The binder covers a small surface on a GAF domain-containing protein from Acidobacteriota: a stretch of helix, the loop leading into it, and a lysine from another loop. The binder is a nanobody (VHH) of 113 residues.

Target sequence: MATPATSLAELAGACTKEGLTPLNGEKLAHLMAKQFKLQEDEVAILRIEETKLIFVYPMKLHDVGYIPVNATSSVAGRTAASKKPEVINNFAQTRHVSVFESVDLTGAHAPLGGEKHEHPIIQKLMSAPVVKDNKVAGVVQVCRKGLTGPSAGVDFTPADLQKLVSACGDIAKCF

Starting binder: EVQLVESGGGVVQPGGSLRLSCVASRIILSEYDTAWYRQTPGNQRDWLATIDDDGILYYADSVKGRFTVSRDNAKNTVYLQMNSLRPEDTALYYCRDDDHDYWGQGTLVTVSS

Predicted structure:
């Protein structure tokens, strides 16, 4: 059996000295997308700065804004505040659209509301904290996009959440 | 049609061991994630273990250290080795293809003194 060219732990080890740069964030996210059989626009990596989450990936979102760390306004903020990973397989049906979805991750700029064209949205989401030295250093999210829940693919499973938590552990040293 | 067939269930004393098999037809298990679940009457199916297409293993906390999932690619078969069985492990055990949501019919495991 051939060993994968790079694992998350190996890639994270190689970039420990530089930390979580935009380039290193992109490499980690692309490998995660591959491991979860997702598209590159279905992964997000956020780094915590004080009470804010800042996008490291996708890099185009770095300068667009930040996500406050709190229990109420977003899934990513809740993950950071609670330190608890979660799966939401009916994400598009939740009471609040997350801050993550309010920014178009496909490269097309779609304002909130009022667009006449339908496009895939986040239907299913997993969100997990990156914990370093017993503190939240960031949040990783993966999702499945689709016009409807069924068209986005199968639900995330408990094994999928465990994979994400493990991946967050493997990359914590880059934070 | 894709079929997953579980076998190897039976009656065993507490502390005993069983090995369950999941044989697939019309799907190659080594290309996808295969999982084991179990169900007791009146409850939802509980996830136990998964082997992914790269052969990485994942376990629920309740069975970690007692159960081992493995795959034999030549036989298109996934196994669940269950050791140190307890009465609460009594359940109907299912194999599932997580990528396509295909389920087998289940094999019954009874752990009784």
């Amino acid at each position: 059996m051939a060993t994968p060219a790079t694992s998350l732990a190996e890639l994270a080890g190689a970039c420990t000295k530089e930390g979580l740069t935009p380039l290193n964030g992109e490499k980690l996210a692309h490998l995660m997308a591959k491991q979860f059989k997702l598209q590159e626009d279905e992964v997000a990596i956020l780094r915590i700065e004080e009470t804010k989450l800042i996008f490291v990936y996708p890099m185009k979102l770095h300068d667009v804004g930040y996500i406050p760390v709190n229990a109420t306004s977003s899934v990513a903020g809740r993950t950071a505040a609670s330190k608890k990973p979660e799966v939401i397989n009916n994400f598009a049906q939740t009471r609040h659209v997350s801050v993550f979805e309010s920014v178009d991750l496909t490269g097309a700029h779609a304002p909130l509301g009022g667009e006449k064209h339908e496009h895939p949205i986040i239907q299913k989401l997993m969100s997990a904290p990156v914990v370093k030295d017993n503190k939240v250093a960031g949040v990783v999210q993966v999702c499945r996009k689709g016009l409807t829940g069924p068209s986005a693919g199968v639900d995330f499973t408990p094994a999928d959440l465990q994979k994400l938590v493990s991946a967050c552990g493997d990359i914590a040293k880059c934070f | 049609e894709v079929q997953l067939v579980e076998s190897g269930g039976g009656v065993v004393q507490p502390g005993g061991s069983l090995r369950l098999s999941c044989v697939a037809s019309r799907i190659i298990l080594s290309e996808y994630d295969t999982a084991w679940y179990r169900q007791t009457p009146g409850n939802q199916r509980d996830w136990l273990a998964t082997i992914d297409d790269d052969g990485i293993l994942y376990y629920a906390d309740s069975v970690k250290g007692r159960f081992t999932v493995s795959r034999d690619n030549a036989k298109n078969t996934v196994y669940l080795q269950m050791n140190s069985l307890r009465p609460e492990d009594t359940a109907l055990y299912y194999c599932r293809d997580d990528d396509h949501d295909y389920w087998g019919q289940g094999t019954l495991v009874t752990v009784s003194s």

The target's helix presents P158, A159, D160, Q162, K163 and S166, and its loops present K37, V154, D155 and T157. Numbering is sequential along each chain, rather than by an antibody scheme. Substitutions are always in the binder, and each variant is compared with its parent, the best design so far. All structures and binding effects here are computed and would need confirming by experiment.

## Variant 1

Are E31Q and Y58N together likely to strengthen binding?

Result: No, they probably weaken it. In the parent, E31 in CDR1 only grazes target K37, while Y58 in CDR2 rests against target Q162 and K163. Asparagine offers less packing surface, a possible cause, but the variant has no reliable pose to check. The starting design remains the parent.

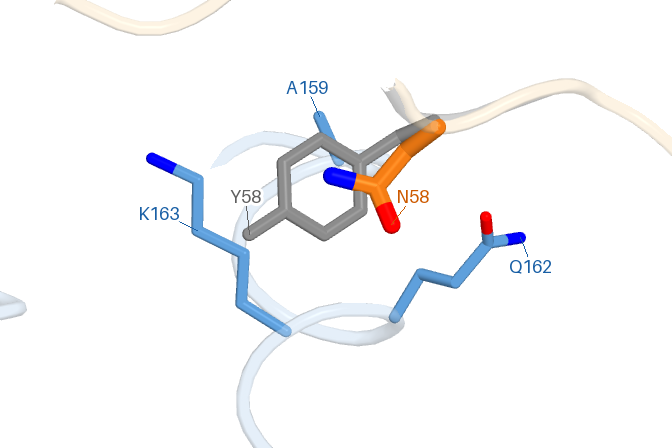
Y58N, overlaid on the parent's pose near target A159, Q162 and K163, with the old side chain gray, the new one orange and target residues blue. Here and below, any dashes link polar atoms that lie close in one sampled model; the description keeps to bonds found in a majority of the models.

## Variant 2

How does predicted affinity change with D52Y and D98E?

Result: It rises. D52 in CDR2 forms a salt bridge with target K163. Y52 instead packs against A159 and K163 and hydrogen-bonds to D160 and the backbone of A159 and D160. In CDR3, position 98 goes from packing on target T157 to brushing it and V154, and binder D33 loses its bridge to K163. The tyrosine's mix of packing and hydrogen bonding plausibly outweighs these losses. Both substitutions are carried forward.

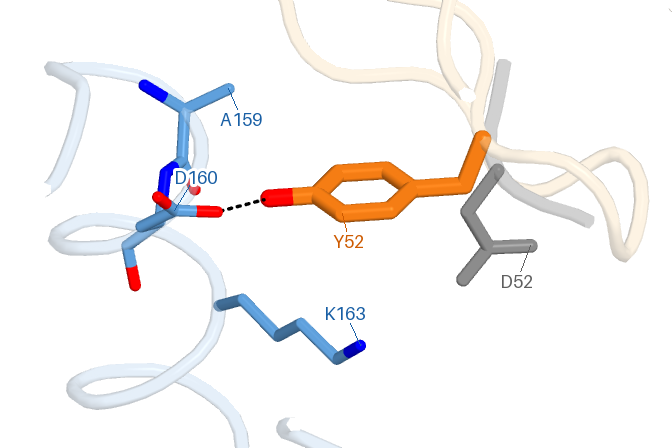
D52Y beside target A159, D160 and K163.

## Variant 3

What are E98D and D101E expected to do to affinity?

Result: Reduce it sharply. In the parent, E98 lightly touches target V154 and T157, and D101, also in CDR3, has no steady contact. Both substitutions preserve charge, yet no convincing pose emerges. The contacts do not explain this, and the parent stays.

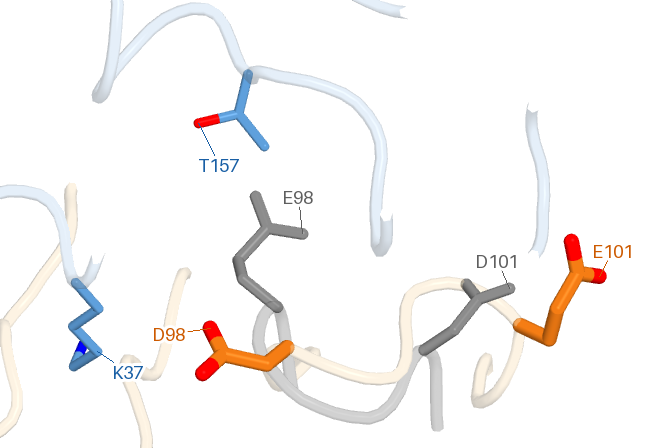
E98D and D101E, with target K37 and T157.

## Variant 4

Is a variant with Y52T and Y58D predicted to bind more poorly than the parent?

Result: Yes, much more poorly. Both CDR2 rings that lie against the target helix give way to short side chains, and the model cannot place the binder with confidence. Threonine and aspartate probably cannot cover the same surface around target A159, Q162 and K163. Neither is kept.

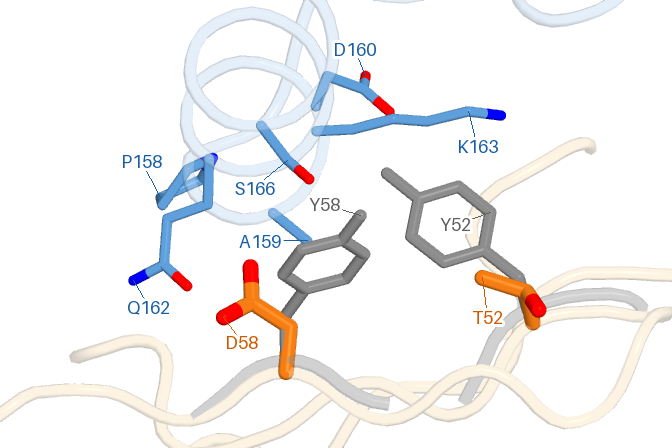
Y52T and Y58D, overlaid on the parent's pose near target A159, D160, Q162 and K163.

## Variant 5

Would Y58M with D99I make a stronger or weaker binder in the model?

Result: Far weaker, with no dependable pose. Flexible methionine replaces the flat ring against target Q162 and K163. Isoleucine removes a CDR3 negative charge that just reaches target K37 and V154. Either change could be responsible, and both are dropped.

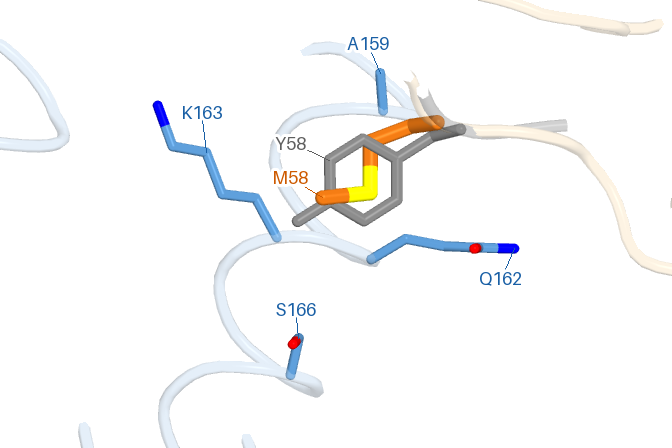
Y58M beside target A159, Q162, K163 and S166.

## Variant 6

Is the target predicted to be bound less tightly after Y52D and Y58F?

Result: Yes, much less tightly. Position 52 gives up the ring and hydroxyl that engage target A159, D160 and K163, while position 58 loses only its hydroxyl. The pose is uncertain, so the loss cannot be traced to either. The parent is unchanged.

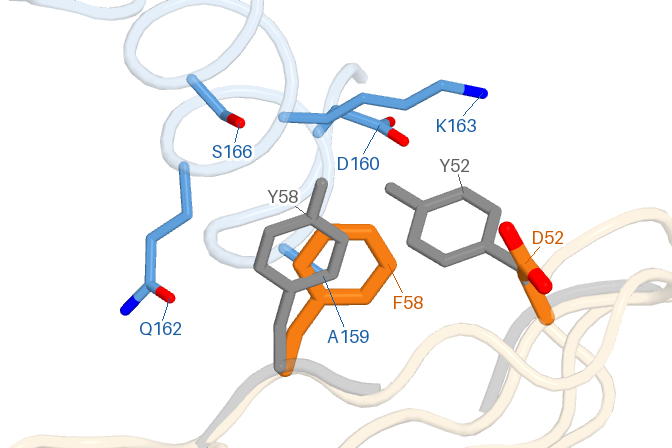
Y52D and Y58F, overlaid on the parent's pose near target A159, D160, Q162 and K163.

## Variant 7

Are Y52K and Y59T likely to strengthen binding?

Result: No, they probably weaken it greatly, and no clear pose is found. Lysine might pair with target D160, but it lacks the ring and puts a positive charge near K163. Y59 in CDR2 bonds to target Q162 through its backbone, which threonine retains, so position 52 is the likelier cause. Both are discarded.

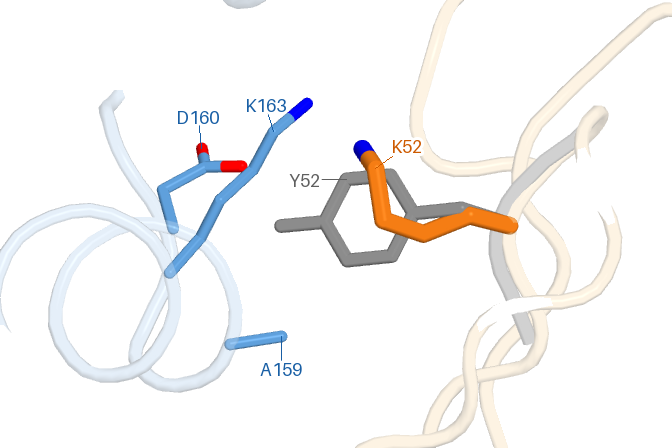
Y52K, overlaid on the parent's pose near target A159, D160 and K163.

## Variant 8

What change in predicted affinity follows Y32V and E98D?

Result: It rises. Position 32 in CDR1 has no steady target contact as tyrosine or valine, and position 98 skims target V154 and T157 as either acid. The contacts offer no explanation, though an indirect effect on loop shape is possible. This variant becomes the parent.

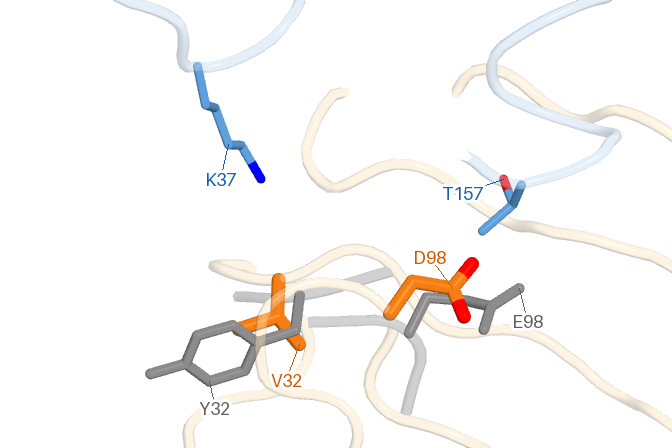
Y32V and E98D, with target K37 and T157.

## Variant 9

What do Y58F and D98E do to modelled affinity?

Result: They lower it steeply. F58 keeps the packing on target Q162 and K163 and adds S166, while position 98 still makes only glancing contact with V154 and T157. The missing hydroxyl or the longer acid may matter, but these contacts do not show why. The parent stays.

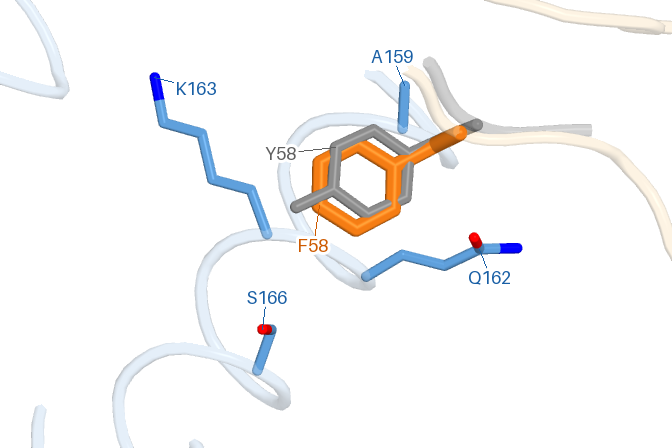
Y58F beside target A159, Q162, K163 and S166.

## Variant 10

Should we expect poorer binding with D33G and D99L?

Result: Yes, far poorer. In this parent, D33 in CDR1 and D99 in CDR3 both form salt bridges with target K37. Neither glycine nor leucine can do so, and the variant has no trustworthy pose. Losing both acids may be too costly, and glycine may also loosen CDR1. Neither is kept.

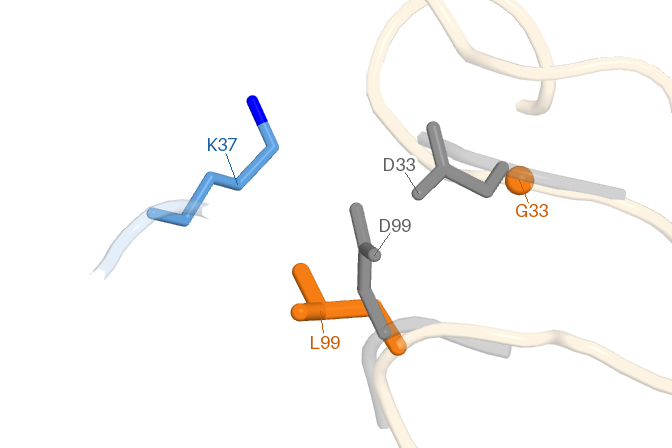
D33G and D99L near target K37.

## Variant 11

With Y59S and D101E, is the predicted binder stronger or weaker?

Result: Stronger. Y59 makes only faint contact with target Q162 in this parent, whereas S59 hydrogen-bonds to it through the backbone. D101 just reaches target V154; the longer E101 packs against it and hydrogen-bonds to the backbone of D155. These gains apparently outweigh the nearby negative charge of D155 and the loss of binder D99's bridge to K37.

Both substitutions are carried forward, though neither can be credited alone. D101E also appears in variant 3, so its value may depend on the surrounding sequence.

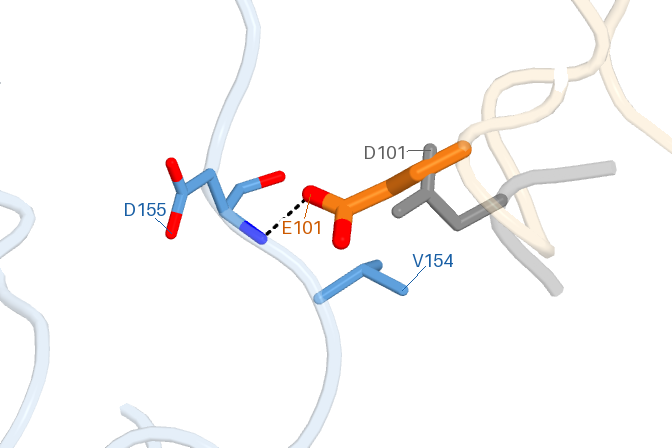
D101E beside target V154 and D155.

## Variant 12

Will the modelled grip on the target loosen after Y52E and Y58F?

Result: Yes, greatly. E52 gains a salt bridge with target K163, but gives up the tyrosine's packing and hydrogen bonds and sits close to the like charge of D160. F58 still packs on target Q162 and K163, adding A159. The trade at position 52 looks unfavorable, although Y58F may contribute. The parent is retained.

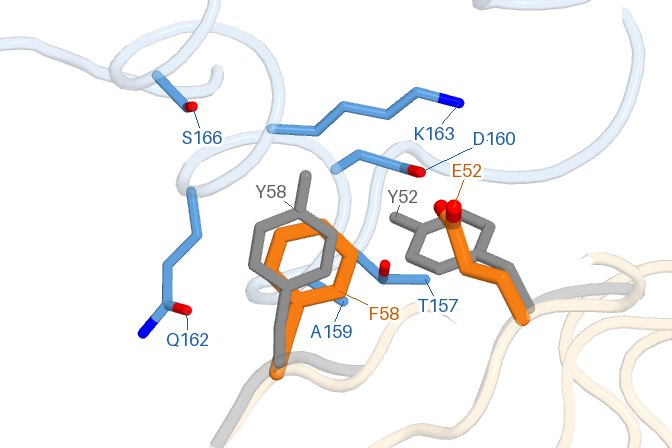
Y52E and Y58F, with target A159, D160, Q162 and K163.

## Variant 13

Are Y52D and S59Y likely to improve binding?

Result: No, they probably weaken it. D52 packs against target K163 and forms a salt bridge with it, but loses the contacts with A159 and D160. Y59 keeps the backbone bond to Q162. Binder D33 and D99 regain bridges to K163 and K37, respectively, which suggests that extra charge pairs cannot replace the fit of Y52. Both substitutions are dropped.

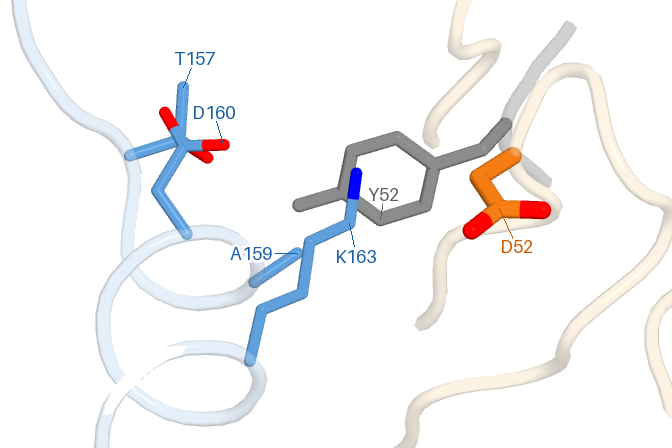
Y52D beside target T157, A159, D160 and K163.

## Variant 14

How does predicted affinity respond to T50I and R96G?

Result: It falls sharply, and the pose becomes unreliable. T50 in CDR2 packs on target A159, where bulkier isoleucine may not fit. R96 in CDR3 hardly touches target T157, but glycine there could unsettle the loop. The parent stays.

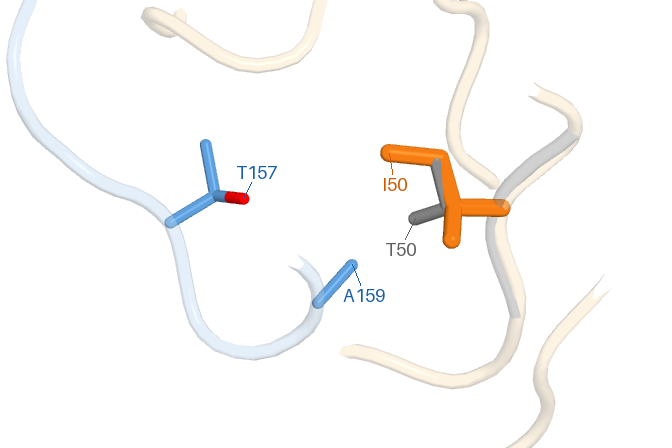
T50I, overlaid on the parent's pose near target T157 and A159.

## Variant 15

What effect are Y52N and D53E expected to have on affinity?

Result: A large reduction. N52 holds no steady contact where tyrosine engages target A159, D160 and K163. E53 in CDR2 preserves the salt bridge to target K37, and binder D99 gains one too. Losing the tyrosine is therefore the likelier cause. Neither substitution is kept.

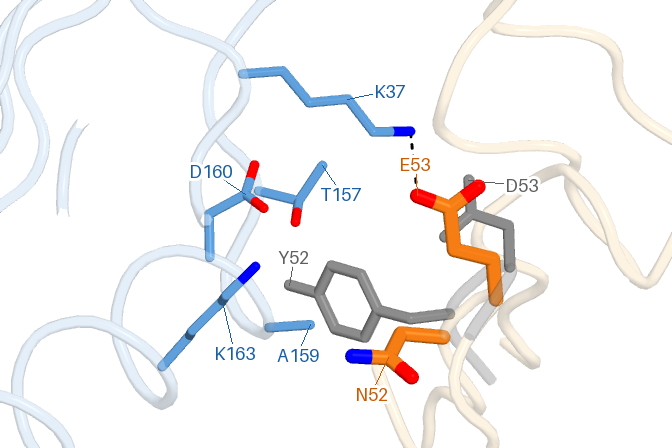
Y52N and D53E, with target K37, A159, D160 and K163.

## What this target wants

The best design is variant 11, which differs from the start by Y32V, D52Y, Y59S and D101E. It has a confidently modelled interface and is predicted to bind far better than the start.

Final binder: EVQLVESGGGVVQPGGSLRLSCVASRIILSEVDTAWYRQTPGNQRDWLATIYDDGILYSADSVKGRFTVSRDNAKNTVYLQMNSLRPEDTALYYCRDDDHEYWGQGTLVTVSS

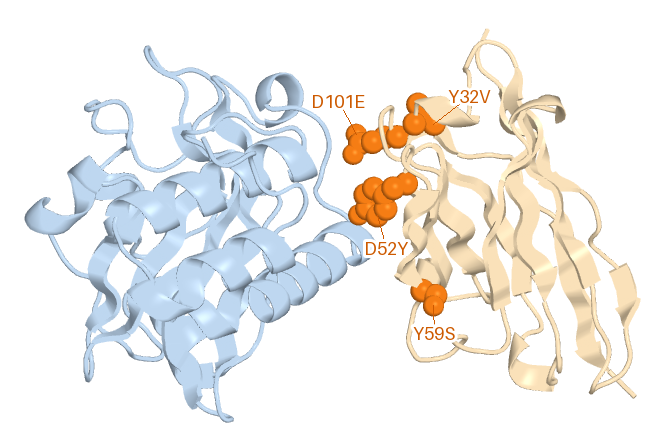
The final complex, with the target pale blue, the binder pale orange and side chains that differ from the start as orange spheres.

The predictions favor two tyrosines against the target helix: Y52 packing on A159 and K163 while hydrogen-bonding to D160, and Y58 lying against Q162 and K163. Beside them, small T50 meets target A159, and S59 bonds to Q162 through its backbone. Framework W47, never varied, covers P158, A159 and Q162.

Toward the target's loops, the favored design uses acids: D53 pairs with K37, D98 packs on T157, and the longer E101 reaches V154 and the backbone of D155.

The predictions argue against charged or small polar residues at binder position 52, even ones that bridge to target K163. They also discourage replacing Y58, even with phenylalanine, removing D33 and D99 together, or combining T50I with R96G. Because every variant carries two substitutions, these preferences for individual positions remain inferences.